The target is the Zn-ribbon domain-containing OB-fold protein from Sphingomonas daechungensis.

Target sequence: MGPEQQWREALGRGEFRLQRAIASGRVFFPPRVAEPGTGDRDWEWVSASGEGVVHSVTVVNPRPPEDAYAVVLVDLAEEVRVMSNVVGVAPNQIHIGMPVRATIRGRGTNAILLFEPA

Starting nanobody, numbered sequentially along the chain: QVQLVESGGGLVQAGASLRLSCAASGSISSVLILGVGWYRQAPGKQRELVAAINSFDDKANYADSVKGRFTISRDRAKNMVYLQMNSLKPEDTAVYYCNFRYFGDGKVYESWGQGTQVTVSS

Co-folded model of the target and the binder:
Amino acid sequence: MGPEQQWREALGRGEFRLQRAIASGRVFFPPRVAEPGTGDRDWEWVSASGEGVVHSVTVVNPRPPEDAYAVVLVDLAEEVRVMSNVVGVAPNQIHIGMPVRATIRGRGTNAILLFEPA
Amino acid sequence: QVQLVESGGGLVQAGASLRLSCAASGSISSVLILGVGWYRQAPGKQRELVAAINSFDDKANYADSVKGRFTISRDRAKNMVYLQMNSLKPEDTAVYYCNFRYFGDGKVYESWGQGTQVTVSS
């Protein structure tokens, strides 16, 4: 079972995990077989704090009847960047520097990692 | 970069059910899936929305003509999308297309499948 599937199964249990390379101590995301830049295959799963700040916001306006939504890049406290959305607020209330916290919607095979205002 | 393959179409009598499936593959892990859906096109008509799911709130939207009869669902881990079609009518006859909308490289993209024929005889 590869790292991506391991990550998805943990998410399905309500657990947000990140990889940390043993030698460098660096955290990395998305899930990979080896640390980016070094190729180091000696890493471990760690629990993510879920703490982050919005780095960028793109508002997408789909065709009716779908509502507008945001695509954000979130900088986590662990110094990795995640592409997702901020829920629980209108897209026009999402701004760069906004503090956010990870939240997992759903369980099992349909779990998805999202963010909400901290 | 995201490829879609539909299946499950066929010829059925009015009142019957069919289940369509859509398998996504390719560069799925490098993009953010924004939404998934089913569209249809009957001969001589424009392609129209049948059902769609927004990836962030899982809200399903349906065309009025299929509400209560069709159900869209998905499996994120398997990258599958389904359309359960109950109480089929001759006017549901069309080619059905799967659609994925996704964000990558700062842009929104769409992928479409090849289509699967659904024919409902009276």
């Amino acid at each position: 079972m590869g790292p991506e599937q391991q990550w998805r199964e943990a998410l399905g249990r309500g657990e947000f995990r990140l990889q940390r390379a043993i030698a460098s101590g660096r955290v990395f995301f998305p899930p990979r077989v080896a640390e980016p830049g070094t190729g180091d295959r000696d890493w471990e799963w760690v629990s993510a704090s879920g703490e982050g700040v919005v780095h960028s916001v793109t508002v997408v306006n789909p065709r009716p009847p779908e509502d507008a939504y945001a695509v954000v890049l979130v900088d986590l406290a662990e110094e990795v960047r995640v592409m997702s959305n901020v829920v629980g607020v209108a897209p026009n209330q999402i701004h760069i520097g906004m503090p956010v916290r990870a939240t997992i919607r759903g369980r099992g095979t349909n779990a998805i990692l999202l963010f909400e205002p901290a | 970069q995201v490829q879609l393959v539909e299946s499950g179409g066929g010829l059925v009598q009015a009142g019957a059910s069919l289940r369509l499936s859509c398998a996504a593959s390719g560069s799925i892990s490098s993009v953010l899936i924004l939404g998934v859906g089913w569209y249809r096109q009957a001969p001589g008509k424009q392609r129209e929305l049948v059902a769609a799911i927004n990836s962030f709130d899982d809200k399903a939207n349906y065309a009025d003509s299929v509400k209560g009869r069709f159900t869209i669902s998905r499996d994120r881990a398997k990258n599958m999308v389904y359309l359960q079609m109950n109480s089929l009518k001759p006017e549901d006859t069309a080619v059905y297309y799967c659609n994925f909308r996704y964000f990558g490289d700062g842009k929104v993209y769409e992928s479409w499948g090849q289509g699967t024929q659904v024919t409902v005889s009276s």

All structures and binding effects described here are computed, not measured.

Round 1 makes the edit L32→R in the binder's CDR1, where leucine rests against target V71, M83 and S84. The variant scores below the starting design, which remains the baseline. Arginine keeps target M83 and S84 and hydrogen-bonds to N85 and the L113 backbone, but it leaves V71, and binder F56 loses target L114. The new polar bonds probably do not repay the lost hydrophobic packing.

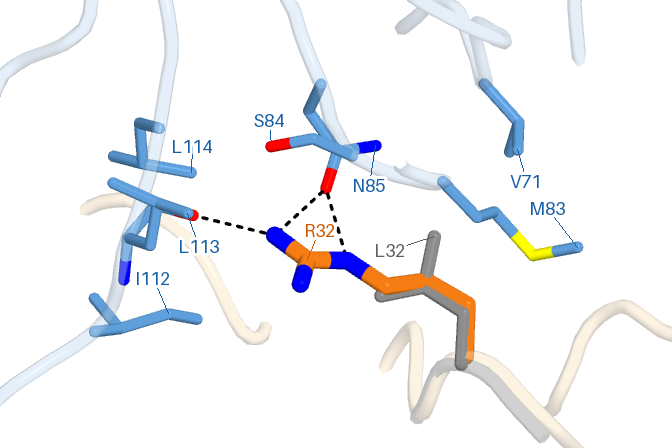
L32→R near target V71, M83, S84, N85 and L113, with the old side chain gray, the new one orange and target residues blue. These views use one predicted model apiece and draw its polar contacts as dashes; the text follows the consensus of the predictions, so the two can differ.

Round 2 tries L34→I/A60→T. Binder L34 in CDR1 lies against target Y69, while A60 in CDR2 has no lasting target contact. The pair is predicted to be beneficial and becomes the baseline. I34 reaches target V71 as well as Y69, and T60 stays off the interface. Binder F56 gains target V71 and S84, and binder K59 forms a salt bridge with target D67, although binder L32 and V108 lose target V71 and V60, respectively. Isoleucine may seat the loops better, but this round cannot separate the edits.

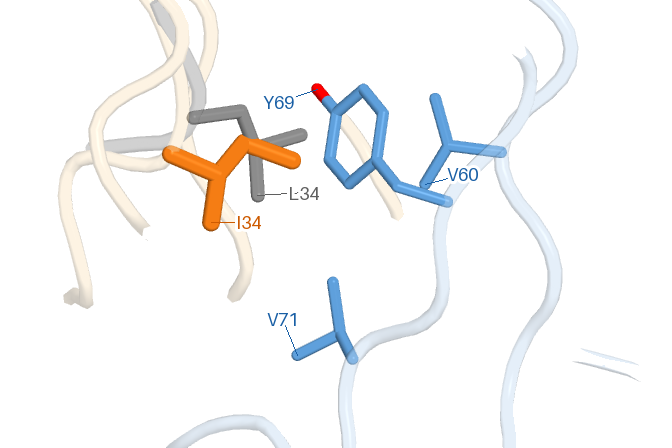
L34→I beside target V60, Y69 and V71.

Round 3 is Y102→V, at a CDR3 position with no persistent target contact. It scores above the baseline and is carried forward. Valine does not engage the target either, but its binder neighbor R101 now leans on target P62. The benefit may be indirect, through the way CDR3 is held.

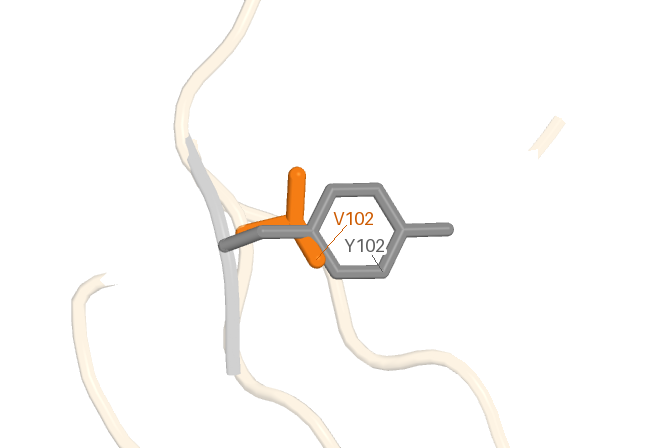
Y102→V, with no target residue near enough to draw.

Round 4 combines L32→N/R101→Y. Binder L32 now touches target M83, while R101 in CDR3 meets target P62, forms a salt bridge with E66 and hydrogen-bonds to Y69. The result scores far below the baseline. Tyrosine retains only P62, and asparagine hardly reaches M83. Binder S30 and V31 pick up target E4 and W7, but binder I34 loses target V71. Losing the charge pair and weakening the hydrophobic contact could both contribute.

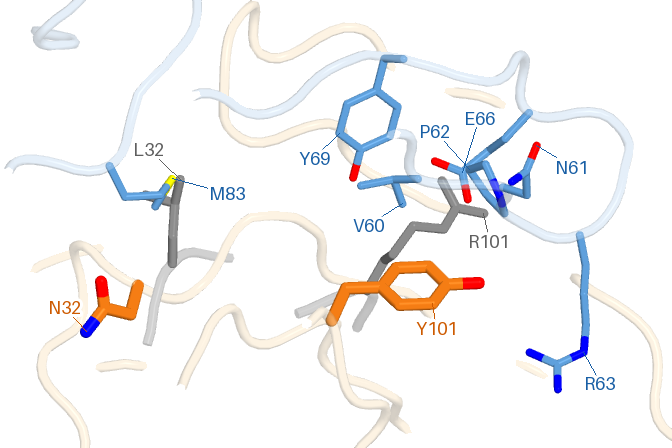
L32→N/R101→Y with target P62, E66, Y69 and M83.

Round 5 applies I34→L, restoring the original residue where isoleucine contacts target Y69 and V71. The edit is predicted to be deleterious, so I34 stays. Leucine touches the same residues and binder L32 regains target S84, but binder R101 slips off target P62. This isolates a preference for isoleucine over leucine in the current background, probably a matter of shape, since they are similarly hydrophobic.

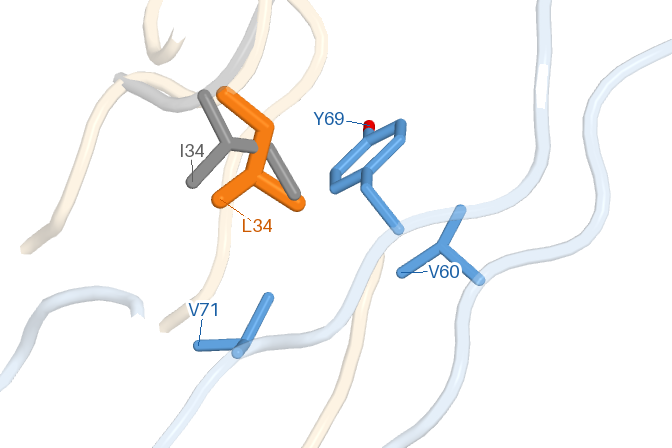
I34→L next to target V60, Y69 and V71.

Round 6 puts V31→R/L32→R into CDR1, where V31 grazes target M83 and L32 sits against it. This scores below the baseline. Binder R31 forms a salt bridge with target E4 and lies along W7 and P30, while binder R32 scarcely meets M83. Binder I34 and F56 also gain target M83. The added contacts do not explain the drop, though placing charge beside a hydrophobic patch may be costly.

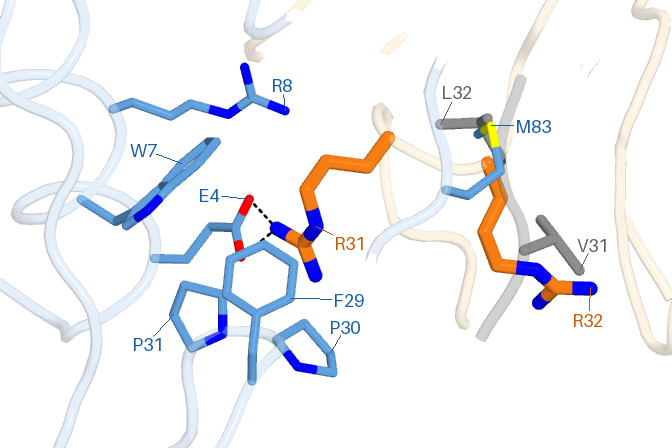
V31→R/L32→R near target E4, W7, P30 and M83, with the old binder overlaid on the new pose.

Round 7 tests D57→G in CDR2, where aspartate only brushes target R105. It is predicted to be strongly deleterious, and the variant cannot be placed reliably on the target. So slight a contact does not account for this. Glycine might loosen the loop carrying binder F56, or the negative charge might matter near target R105.

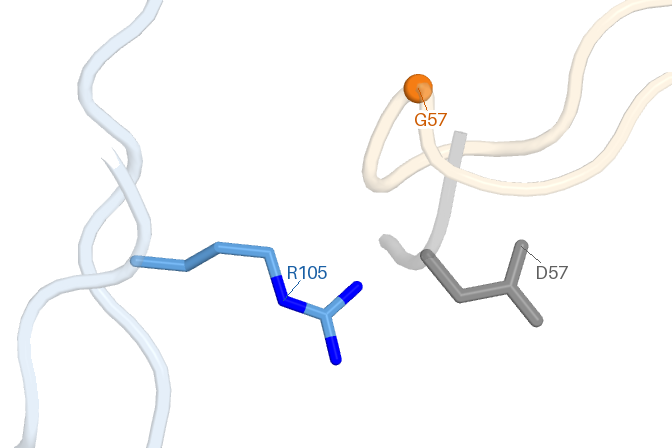
D57→G and target R105, with the variant superimposed on the earlier pose.

Round 8 makes N54→D, at a CDR2 residue in marginal contact with target Y69. The variant scores far below the baseline and has no dependable modelled binding position. Aspartate is about the size of asparagine but adds charge and lacks its side-chain hydrogen-bond donor. Either difference could disturb the loop or its approach to the target.

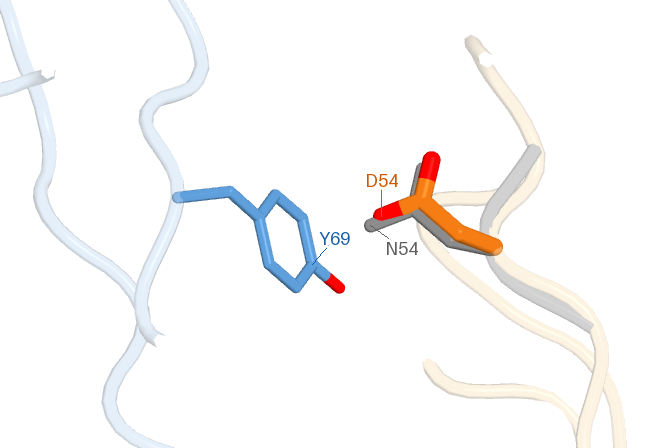
N54→D and target Y69, with the variant overlaid on the earlier pose.

Round 9 introduces aromatics into CDR1 with V31→F/I34→Y. Binder V31 skims target M83, and I34 rests on target Y69 and V71. Together the edits are predicted to be strongly deleterious. The modelled complex is too uncertain to read contacts from. The rings may crowd the interface, but neither can be blamed individually.

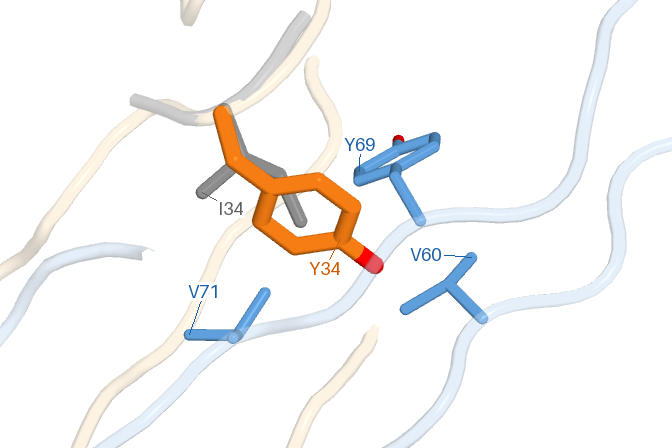
I34→Y with target V60, Y69 and V71.

Round 10 is F103→K in CDR3, where the ring covers target T58, V71, L73 and M83. It scores far below the baseline, leaving no trustworthy arrangement of the complex. These target strand residues form a largely nonpolar surface. Lysine probably cannot replace the ring's broad face, and burying its charge there would be expensive.

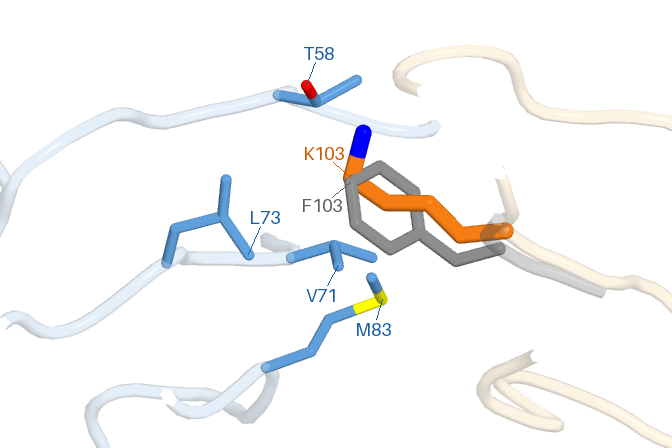
F103→K among target T58, V71, L73 and M83.

Round 11 tries S29→D in CDR1, where serine lightly touches target E4 and P30. The edit is predicted to be neutral and is not kept. Aspartate makes only glancing contact with target P30 and R32. This position seems peripheral enough to accept a charge without profiting from it.

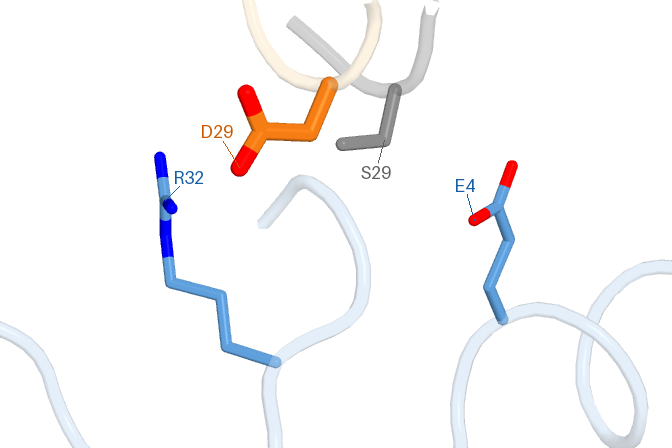
S29→D near target E4 and R32.

Round 12 makes V102→L in CDR3, where valine has no stable contact with the target. It scores about level with the baseline, so valine stays. Leucine also remains off the interface, suggesting that either aliphatic side chain supports the loop similarly.

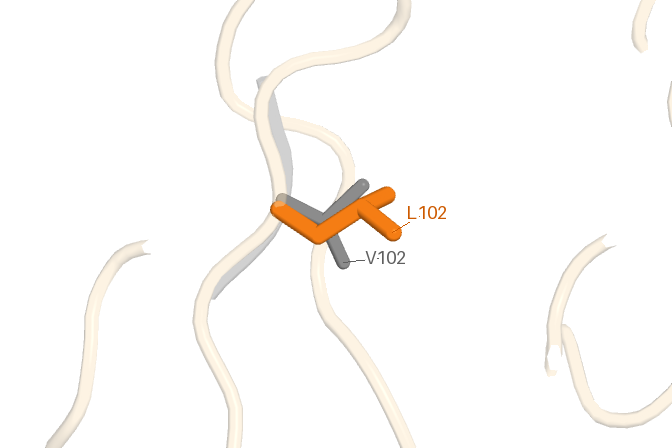
V102→L, with no target residue within drawing range.

Round 13 tests N61→R in the binder's CDR2, where asparagine nestles against target P65 and E66. This is predicted to be strongly deleterious. Arginine gains a salt bridge to target E66, but the bridge between binder K59 and target D67 disappears. Binder F56 also gives up target V71 and S84, which binder L32 takes over. The longer side chain seems to obtain its charge pair by disturbing the wider fit.

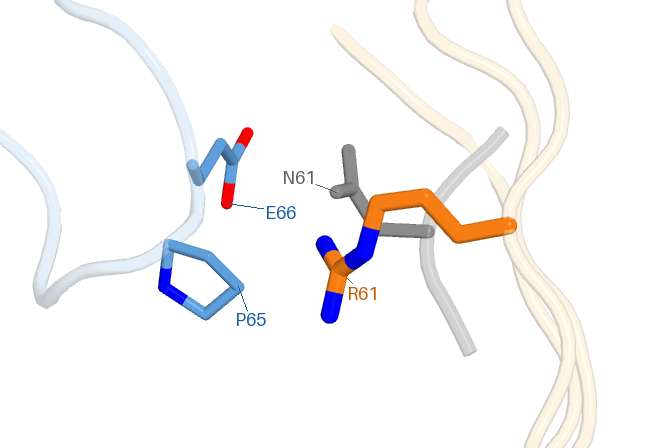
Binder N61→R beside target P65 and E66.

Round 14 pairs F56→I/D57→N in CDR2. Binder F56 contacts target Y69, V71, S84, N85 and L114, and its backbone hydrogen-bonds to target R105, which binder D57 just brushes. The pair scores below the baseline. Isoleucine keeps Y69, N85 and the backbone bond but loses the rest, and N57 remains marginal. The salt bridge from binder K59 to target D67 also goes. Reduced coverage is a plausible cause, though the removed charge may contribute.

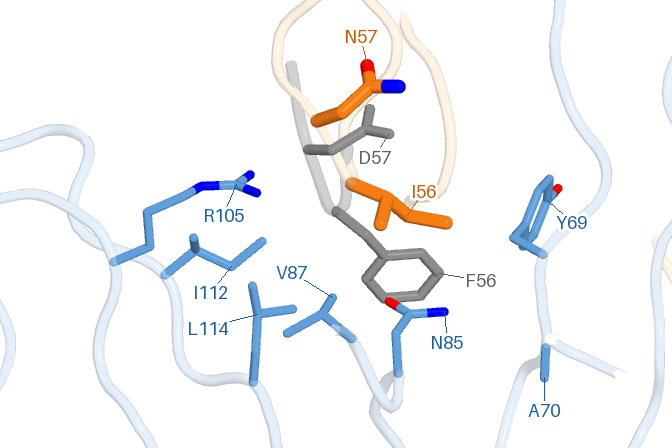
F56→I/D57→N with target Y69, N85, R105 and L114.

Round 15 places I34→H in CDR1, where isoleucine meets target Y69 and V71. Histidine is predicted to be neutral, and the baseline is unchanged. It keeps those contacts, adds target V60 and hydrogen-bonds to Y69, while binder R101 loses its own bond to that tyrosine. This looks like an even trade, and suggests that a compact polar ring can also fit here.

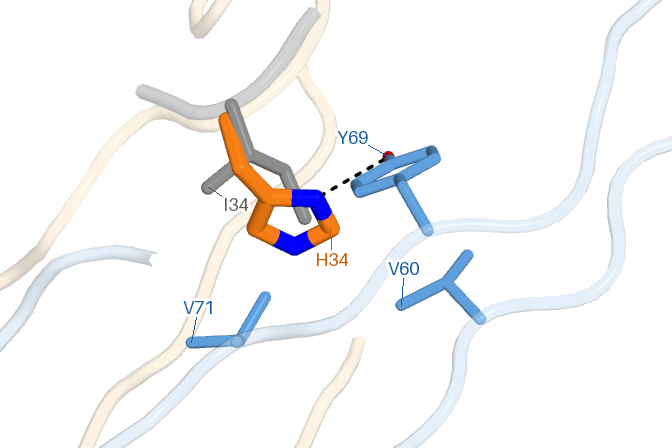
I34→H alongside target V60, Y69 and V71.

Round 16 combines N54→L/D58→P in CDR2. Binder N54 grazes target Y69, and D58 has no sustained target contact. The variant scores far below the baseline. Leucine settles against target Y69 and proline against target I112, but the nanobody shifts. Its framework Y39 and L49 meet target E66, while its I34 and F56 both leave target Y69. Either leucine competing for that tyrosine or proline reshaping the loop could be responsible.

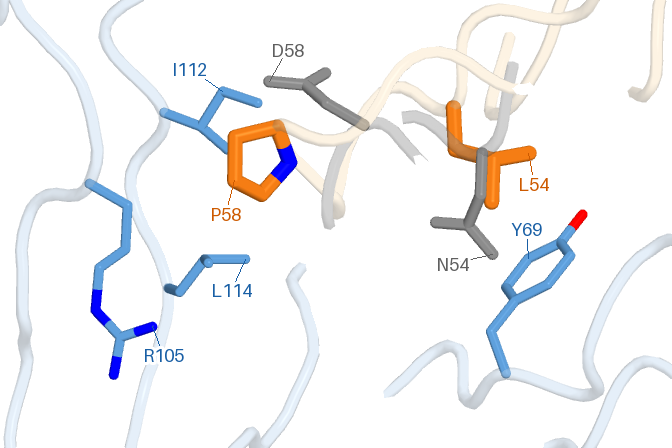
N54→L/D58→P with target Y69, R105, I112 and L114.

Round 17 makes F56→M, replacing the CDR2 ring that spans target Y69, V71, S84, N85 and L114. The edit is predicted to be strongly deleterious. Methionine holds only Y69 and N85, the backbone bond to target R105 is lost, and binder F103 leaves target L73. Hydrophobicity alone appears insufficient here, since neither methionine nor isoleucine reproduces the reach of the flat ring.

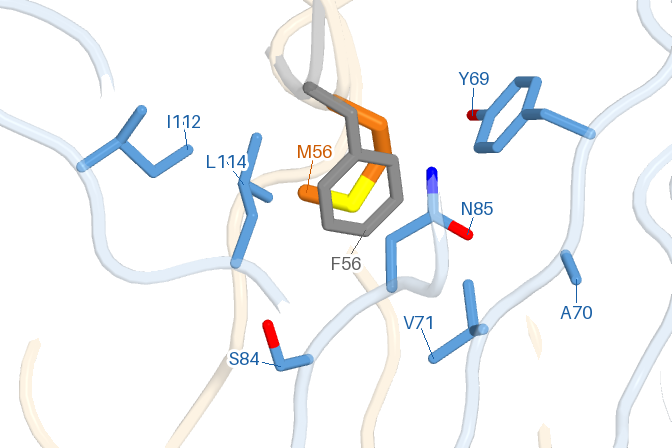
F56→M amid target Y69, V71, S84, N85 and L114.

The best design overall is the baseline set in round 3, carrying L34→I/A60→T/Y102→V. It scores far above the starting nanobody, and its interface is predicted with moderate confidence.

Final sequence: QVQLVESGGGLVQAGASLRLSCAASGSISSVLIIGVGWYRQAPGKQRELVAAINSFDDKTNYADSVKGRFTISRDRAKNMVYLQMNSLKPEDTAVYYCNFRVFGDGKVYESWGQGTQVTVSS

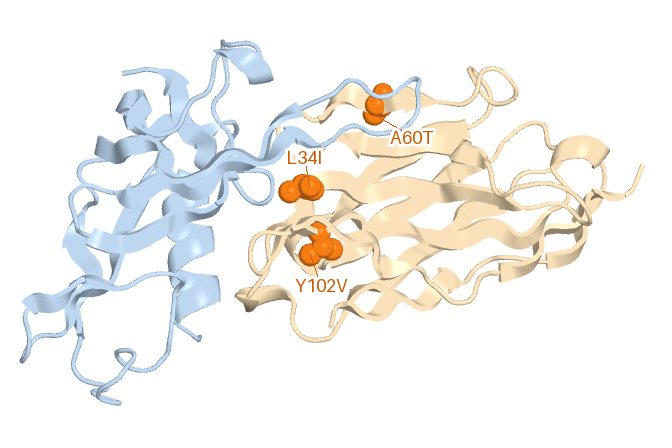
The whole final complex, with the target pale blue, the binder pale orange and side chains that differ from the start as orange spheres.

The predictions favor a binder that covers the target's strand surface around Y69, V71 and M83 with well-fitted hydrophobic side chains. That means phenylalanine at binder positions 56 and 103, leucine at 32 and isoleucine at 34, where histidine does about as well and leucine does less well. Along the target loop from P62 to D67, they favor keeping binder R101 paired with target E66, binder K59 paired with target D67, and the compact binder N61 against target P65 and E66. The case for those salt bridges is less direct, because R101 is never edited alone and K59 is never edited.

Binder positions with little target contact also matter. The predictions favor keeping N54 and D57, and prefer valine or leucine to tyrosine at 102. Position 29 accepts serine or aspartate, while the separate contribution of T60 is unknown. They disfavor positive charge at binder 32 or 103, arginine at 61, and the nonaromatic replacements tried at 56, along with the combinations V31→F/I34→Y and N54→L/D58→P. Against this target, a new salt bridge or hydrogen bond is not expected to improve binding if it displaces the existing hydrophobic packing.